Mutating a nanobody against a probable nicotinate-nucleotide adenylyltransferase

The starting design is a nanobody modelled with all three of its binding loops against a probable nicotinate-nucleotide adenylyltransferase from Pseudomonadota.

Target sequence: MSKPLGILGGTFDPIHYGHLRPAQEVLRALDLAEVRVVPAANPPHRRAPLATAVQRLRMAELAVGEFPGLRVDDREIKRGGPSYTVLTLASLREELGDRPLCLLLGLDAFEGLESWHQWQRLPELAHIVVMTRPGWSLPAAEDLPTWARGRLAPAAGDLALASAGKLYFQTVTPQDISATRIREAIARSEPVDGLLPPAVLGYLRANRIYLNREN

Starting design: EVQLLESGGGEVQPGGSLRLSCAASGFTISFSRMSWYRQAPGKQREWVSYIRAGGETKYAESVKGRFTISRDNAKNTLYLQMSSLRAEDTAVYYCAKSISGEPPFDYDDLGLVWGQGTLVTVKP

Modelled complex:
Amino acid sequence: MSKPLGILGGTFDPIHYGHLRPAQEVLRALDLAEVRVVPAANPPHRRAPLATAVQRLRMAELAVGEFPGLRVDDREIKRGGPSYTVLTLASLREELGDRPLCLLLGLDAFEGLESWHQWQRLPELAHIVVMTRPGWSLPAAEDLPTWARGRLAPAAGDLALASAGKLYFQTVTPQDISATRIREAIARSEPVDGLLPPAVLGYLRANRIYLNREN
Amino acid sequence: EVQLLESGGGEVQPGGSLRLSCAASGFTISFSRMSWYRQAPGKQREWVSYIRAGGETKYAESVKGRFTISRDNAKNTLYLQMSSLRAEDTAVYYCAKSISGEPPFDYDDLGLVWGQGTLVTVKP
Repeated sequence: MSKPLGILGGTFDPIHYGHLRPAQEVLRALDLAEVRVVPAANPPHRRAPLATAVQRLRMAELAVGEFPGLRVDDREIKRGGPSYTVLTLASLREELGDRPLCLLLGLDAFEGLESWHQWQRLPELAHIVVMTRPGWSLPAAEDLPTWARGRLAPAAGDLALASAGKLYFQTVTPQDISATRIREAIARSEPVDGLLPPAVLGYLRANRIYLNREN
Repeated sequence: EVQLLESGGGEVQPGGSLRLSCAASGFTISFSRMSWYRQAPGKQREWVSYIRAGGETKYAESVKGRFTISRDNAKNTLYLQMSSLRAEDTAVYYCAKSISGEPPFDYDDLGLVWGQGTLVTVKP
């Protein structure tokens, strides 16, 4: 079987080390061929992004230059319409055939999974890999919802043995970084060094993104 | 679709105990972040406690050591065990489910789905 391919979807408003470092950890821990970083065009959530889809794509492209094995995939932006994960995975499955796919989720996103558009199709299209902190405990098998029964992978290597259908919990190093913190700091002219790649910061400054014009 | 129904409120003497229940439907509680909030007369609604997927719990400082959040995954039901109750615990208690956005890693807090609430009255 080909090495699994990781999928990291997000708004990326902006992309930062809280996205990039855990993705690189998972790339290594699961022996992925690469992680595709997939910026949303029209995120199906209540708050619209402040940066445009084109700007968020450019920032992601600049950011992955620092991270071997991460590669930007612009399919959601090219597709237009609502950026539903099920559509992204279906199109990747069409492109890649039976190659194992790993949808990478933060725990917060996973906790909302059952509210997503056509979420019950997601395990049919990819493995679900949930990034957790040290100390997180796996629920007992009898506590799993029906949809998850029989899907727990006992080891990372099991993800390479099937194209889809497994649920796996991967511990990553916590990052105390959020896009909201970065946007607020830029609006207040406060430093953001070390929170995101220098190339991304340069782009933000050159294009005056997230600036508050008071003062 | 998502429905939350609280029960178990009532009158209790100071120092007493109550157990609140929240029956959930339309989603699976074991993989969700579930919370209790309360609203005292004339006050803003305030957070009391949450339980995350995998069982991590947190409590507001005012209730630590007295309240315990838990769930029964087989019954799809959230609980709040309240003990050592005080007059200031008098409030309507609400069960809540966190909503998250679809971008798989780049979660934005989109708010809460609320139950109808259950009244707890601690006599003076």

Numbering runs sequentially along each chain. CDR1 lies by target Phe110 and Trp147, CDR2 faces target Asp108 and Glu111, and CDR3 reaches toward target His19 and Trp116. All structures and outcomes are computed, and none is confirmed by experiment. Mutated residues belong to the binder, and their contact partners to the target.

What happens when Pro104, resting against Gly9, Leu105 and Trp116, changes to His?

Prediction: The variant scores level with the start. His104 only grazes Ala109, so the proline's packing seems dispensable here.

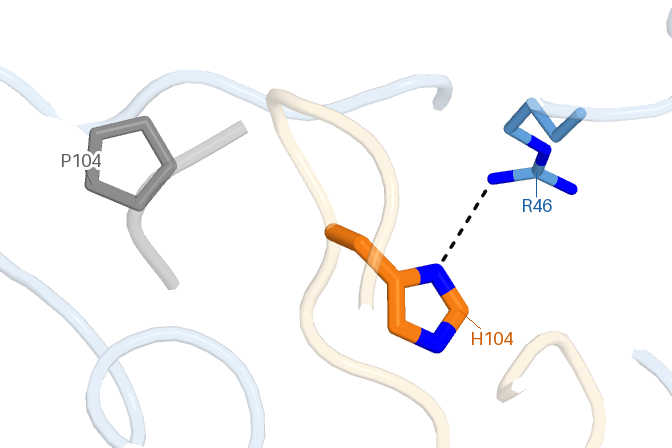
Pro104 to His near target Arg46, with the old binder overlaid on the new pose, the old side chain gray, the new one orange and target residues blue. Dashes in these pictures mark polar contacts in a single prediction; some don't hold up in repeat predictions, and the text doesn't count them.

Gly111 lightly brushes Arg46. What does Gly111 to Asp do?

Prediction: Computed binding hardly moves. The new aspartate finds no lasting partner.

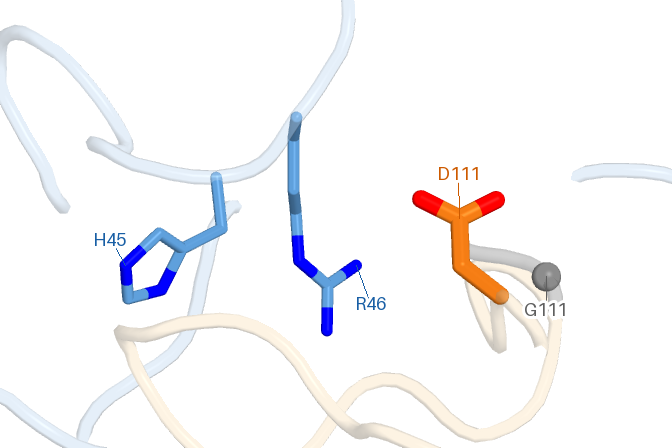
Gly111 to Asp, with target His45 and Arg46.

Binder Asp108 has no stable target contact. How does Asp108 to Glu fare?

Prediction: It roughly ties. The longer side chain forms salt bridges with Arg47 and Arg183, which bring no evident gain.

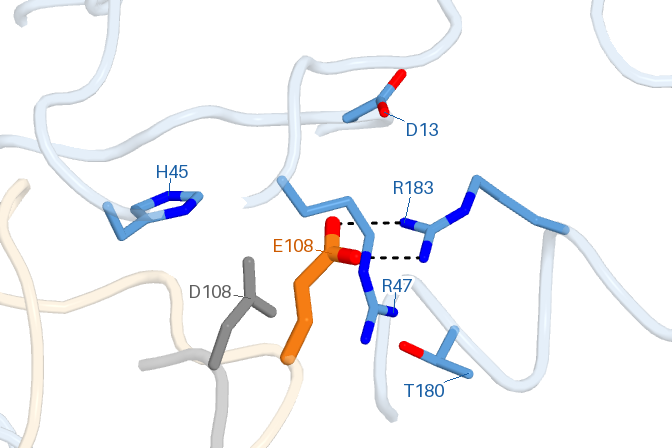
Binder Asp108 to Glu, with target Arg47 and Arg183.

Ser32 in CDR1 just reaches Glu111. What follows from Ser32 to Asn?

Prediction: The variant scores below the start. Asn32 skims Glu111 and Glu114, while binder Thr28 loses a hydrogen bond to Glu114, suggesting that the change disturbs the loop's fit.

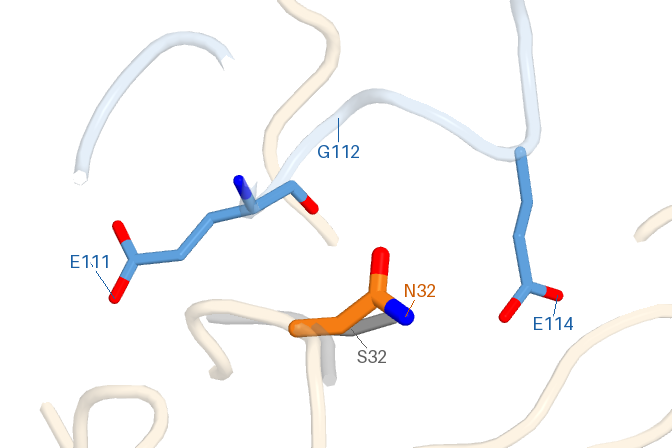
Ser32 to Asn, with target Glu111 and Glu114.

Gly54 grazes Trp136, Ser137 and Pro139, while Ser100 sits loosely by residues including Ala109 and Trp116. What about Gly54 to Ala with Ser100 to His?

Prediction: The pair comes out far behind, with no reliable placement on the target. Crowding is plausible, but either mutation could be responsible.

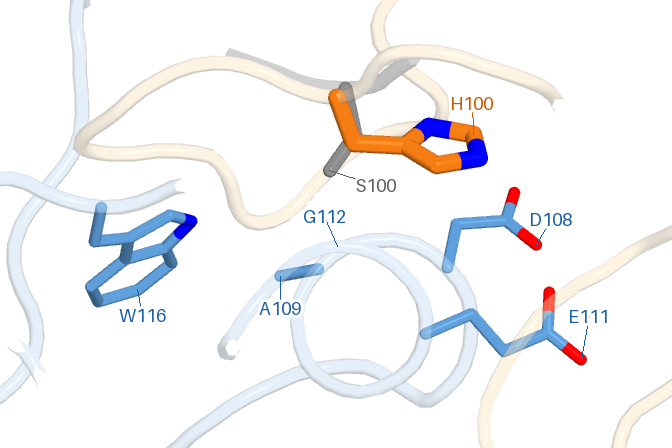
Ser100 to His, with target Ala109, Gly112 and Trp116.

Arg33 forms salt bridges with target Asp108 and Glu111. How does Arg33 to Asn compare?

Prediction: It scores about the same. Asn33 still leans on Glu111 without either bridge, so this charge appears optional.

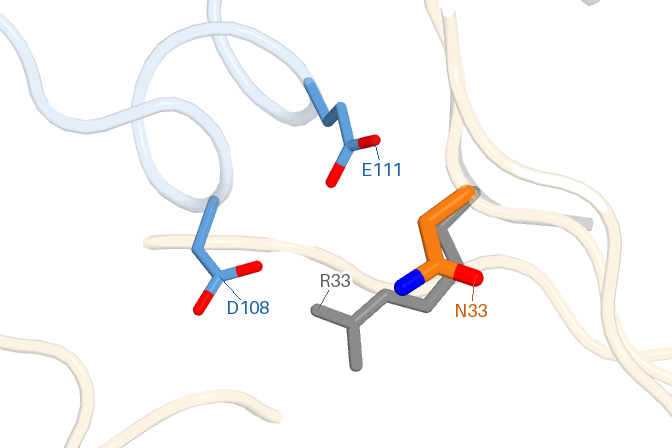
Arg33 to Asn, with target Asp108 and Glu111.

Arg52 in CDR2 bridges the same two acids, touches Leu107 and lies near the like-charged Arg133. What does Arg52 to Gln do?

Prediction: Computed binding goes down sharply, and no dependable pose emerges. Shorter, neutral glutamine probably cannot replace arginine's hold on the acidic pair.

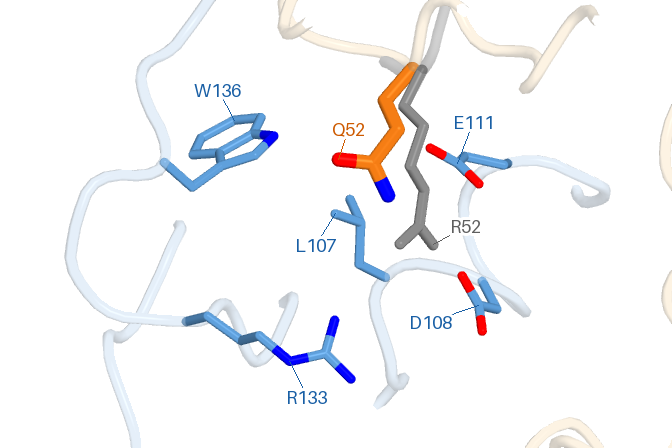
Arg52 to Gln, with target Asp108, Glu111 and Arg133.

Ala53 makes backbone hydrogen bonds to Glu111 and Trp136. Glu102 hydrogen-bonds to Thr85 and His117 and touches Pro44, Tyr84 and Trp116. What comes of Ala53 to Phe with Glu102 to Asp?

Prediction: This variant scores above the start and becomes the running best. Phe53 keeps the backbone bonds and settles against hydrophobic Phe110, Trp136, Pro139, Leu144 and Phe169. Asp102 keeps its hydrogen bonds but leaves Pro44, and binder Phe31 shifts its contacts. Covering the hydrophobic patch may explain the gain, though neither mutation is tested alone.

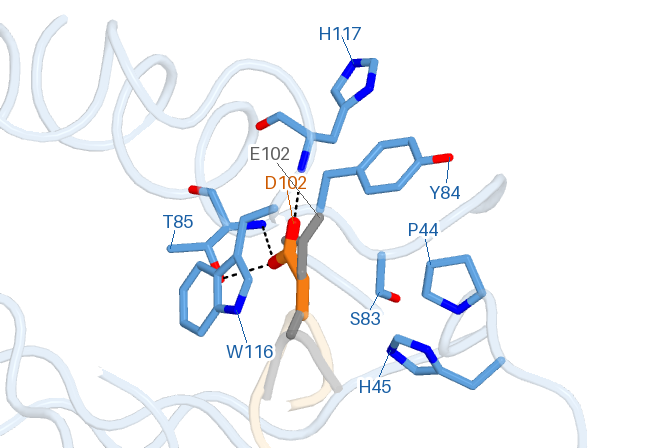
Glu102 to Asp, with target Tyr84, Thr85, Trp116 and His117.

Arg33 now bridges target Asp108, and Arg52 bridges both acids. What results from Arg33 to Tyr with Arg52 to Gly?

Prediction: The variant falls far below the running best, and its pose is uncertain. Losing Arg52 is the likelier cause, given the earlier single mutations.

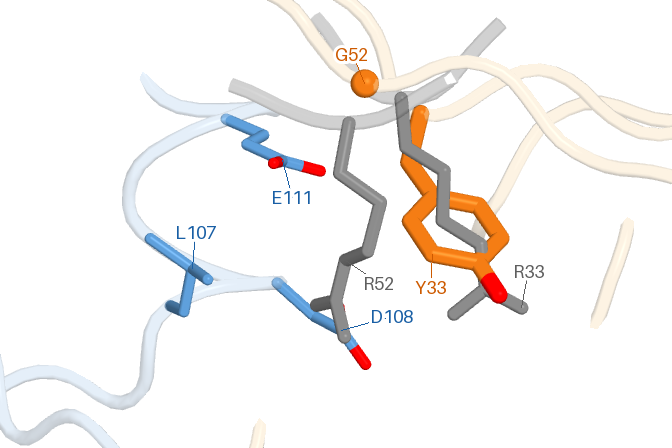
Arg33 to Tyr and Arg52 to Gly, with target Asp108 and Glu111.

Phe31 in CDR1 lies against Phe110, Leu113, Glu114, Pro145 and Trp147. How does Phe31 to Ile fare?

Prediction: It comes out ahead and is carried forward. Ile31 retains all those partners except Leu113. A smaller hydrophobic group may fit better alongside binder Phe53, which shares target Phe110, but the contacts alone do not explain the gain.

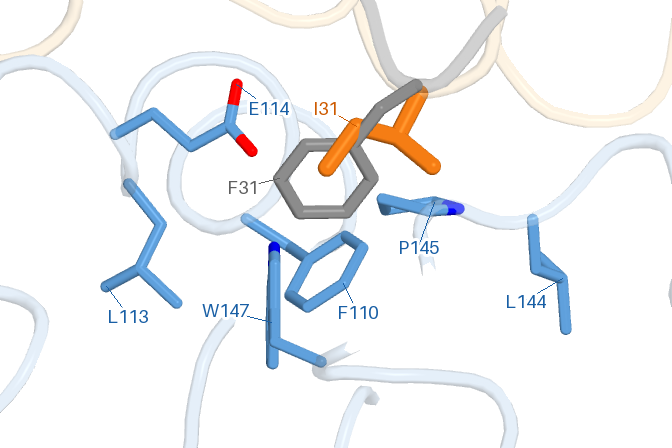
Phe31 to Ile, with target Phe110, Pro145 and Trp147.

Ser32 brushes Glu111, and Tyr107 rests on target Asp108. What about Ser32 to Glu with Tyr107 to Trp?

Prediction: Together they are expected to hurt. Trp107 hydrogen-bonds to the Ile177 backbone and meets Ser178 and Arg181, but Glu32 sits near Glu114, and binder Ile31 loses Trp147. Repulsion between the glutamates may outweigh the new contacts.

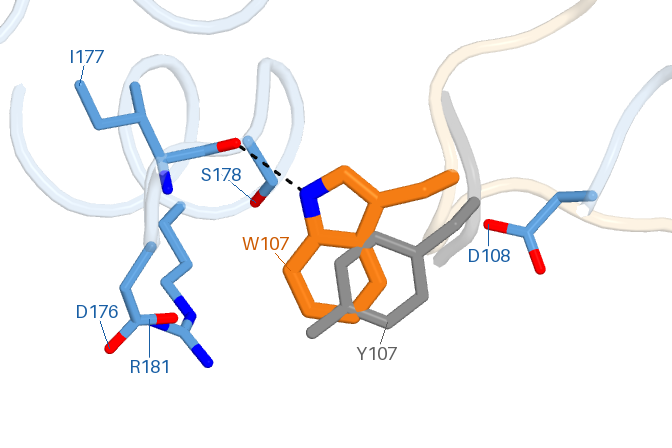
Tyr107 to Trp, with target Ile177, Ser178 and Arg181.

Pro103 nestles among Gly9, Gly10, Ala40 and Ser83, while Leu110 touches target Asp108. What do Pro103 to Ser and Leu110 to Ile do?

Prediction: Computed binding goes down. Ile110 keeps its contact, but Ser103 only skims Gly10 and Trp116, and binder Pro104 loses its backbone hydrogen bond with Thr11. The rigid ring of Pro103 probably helps shape this part of CDR3.

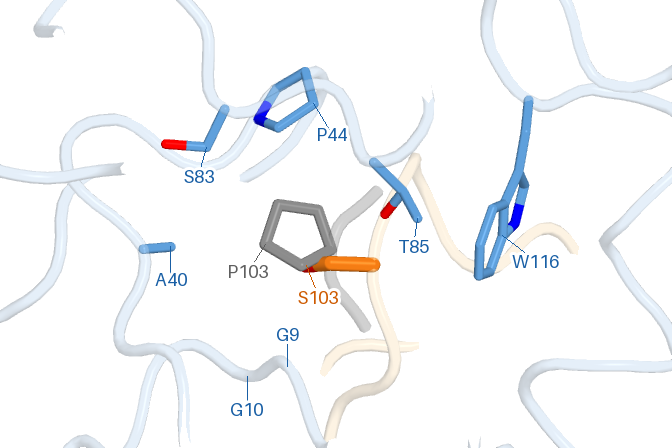
Pro103 to Ser, with target Gly9, Gly10, Ala40 and Ser83.

With Ser32 beside Glu111 and Arg52 bridging the acidic pair, how does Ser32 to Ala plus Arg52 to Phe compare?

Prediction: It is inferior by the score. Both new residues merely graze Glu111. Salt bridges appear from binder Arg33 to Glu111 and binder Glu56 to Arg133, but apparently do not make up for those lost.

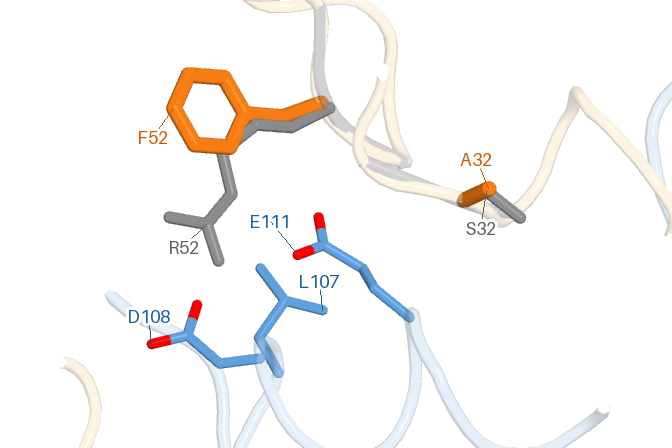
Arg52 to Phe and Ser32 to Ala, with target Asp108 and Glu111.

Phe105 now only brushes Thr11, and Tyr107 lies on target Asp108. What follows from Phe105 to Tyr with Tyr107 to His?

Prediction: The score is essentially unchanged. Tyr105 lightly meets Thr11 and Arg46, and His107 skims target Asp108 and Ile177. Binder Pro104 again loses its Thr11 bond, so that bond alone seems not to be decisive.

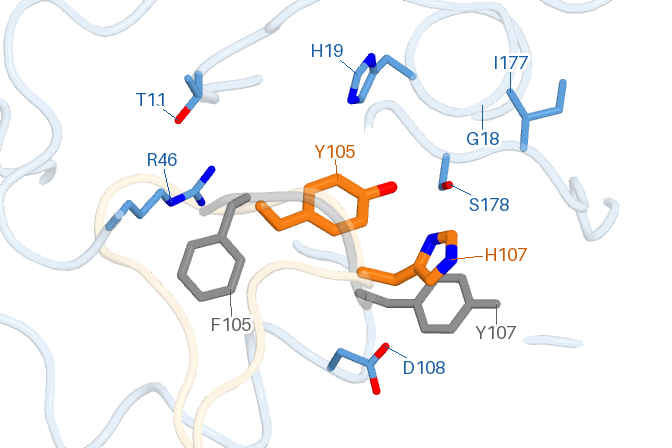
Phe105 to Tyr and Tyr107 to His, with target Thr11, Arg46, Asp108 and Ile177.

Ser30 hydrogen-bonds to the Asp143 backbone, and Arg52 holds both acids. What comes of Ser30 to His with Arg52 to Asn?

Prediction: The variant scores far below the running best. His30 preserves the bond, but Asn52 scarcely reaches Leu107, Glu111 and Trp136. The missing Arg52 salt bridges are again the likely cause.

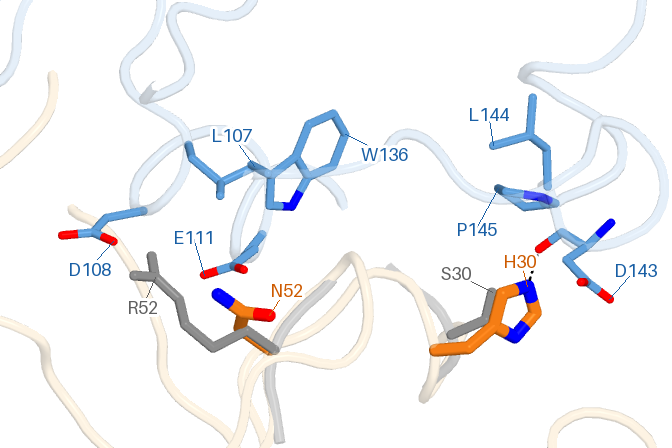
Arg52 to Asn and Ser30 to His, with target Asp108, Glu111 and Asp143.

Phe53 covers the hydrophobic patch around Phe110 and Trp136. What does Phe53 to Ile do?

Prediction: The two come out about even, and Phe53 stays. Ile53 gives up Leu144 and Phe169 but keeps the remaining packing and the backbone bonds, so an aromatic ring seems unnecessary.

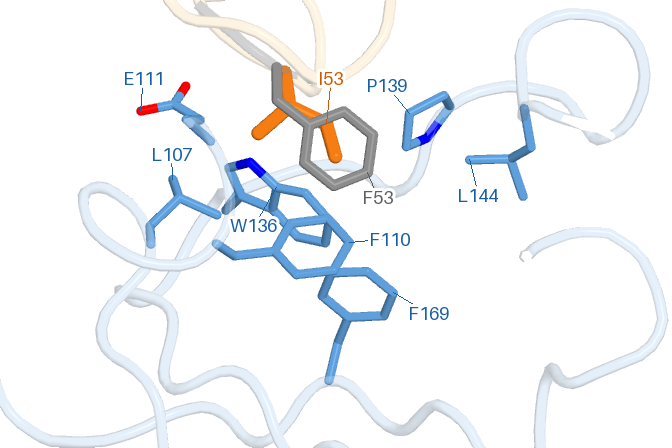
Phe53 to Ile, with target Phe110, Trp136, Leu144 and Phe169.

Ser30 bonds to the Asp143 backbone, while Arg33 bridges target Asp108 and touches Glu111. How does Ser30 to Thr with Arg33 to Lys fare?

Prediction: Computed binding holds steady, and neither is kept. Thr30 retains the bond and adds packing against Asp143. Lys33 touches Glu111 without a salt bridge, again suggesting a tolerant position.

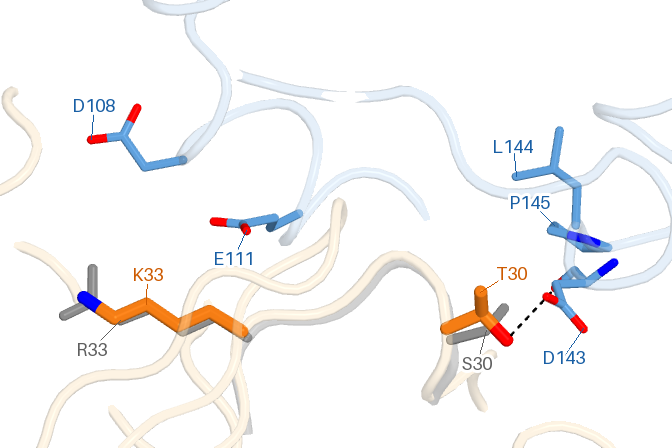
Ser30 to Thr and Arg33 to Lys, with target Asp108, Glu111 and Asp143.

The overall best carries Phe31 to Ile, Ala53 to Phe and Glu102 to Asp. It scores far above the start, with a confidently predicted interface.

Final design: EVQLLESGGGEVQPGGSLRLSCAASGFTISISRMSWYRQAPGKQREWVSYIRFGGETKYAESVKGRFTISRDNAKNTLYLQMSSLRAEDTAVYYCAKSISGDPPFDYDDLGLVWGQGTLVTVKP

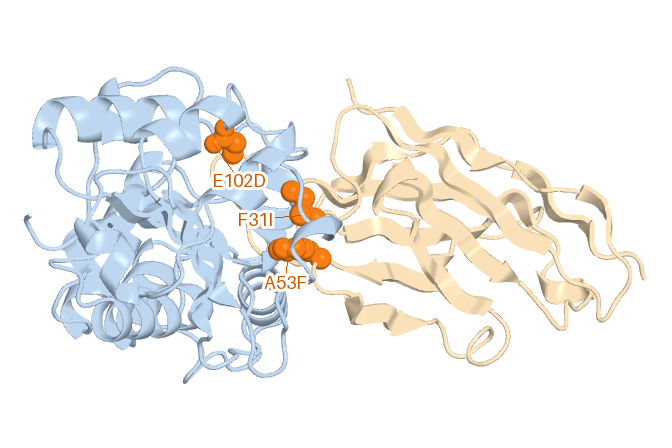
The final complex, with the target pale blue, the binder pale orange and the side chains that differ from the start as orange spheres.

The predictions favor arginine at binder position 52, paired with target Asp108 and Glu111. Nearby they favor hydrophobic side chains: Ile over Phe at 31, against target Phe110 and Trp147, and Phe or Ile at 53, against target Trp136 and Pro139. In CDR3, the favored design has Asp102 hydrogen-bonding to target Thr85 and His117, and Pro103 against target Gly9 and Gly10, although both positions are tested only in paired mutations.

Binder positions 33, 104 and 105 appear more forgiving, and extra salt bridges do not necessarily raise computed binding. The predictions argue most clearly against replacing binder Arg52. They also disfavor enlarging Ser32 near target Glu114, or adding bulk at binder positions 54 and 100 together.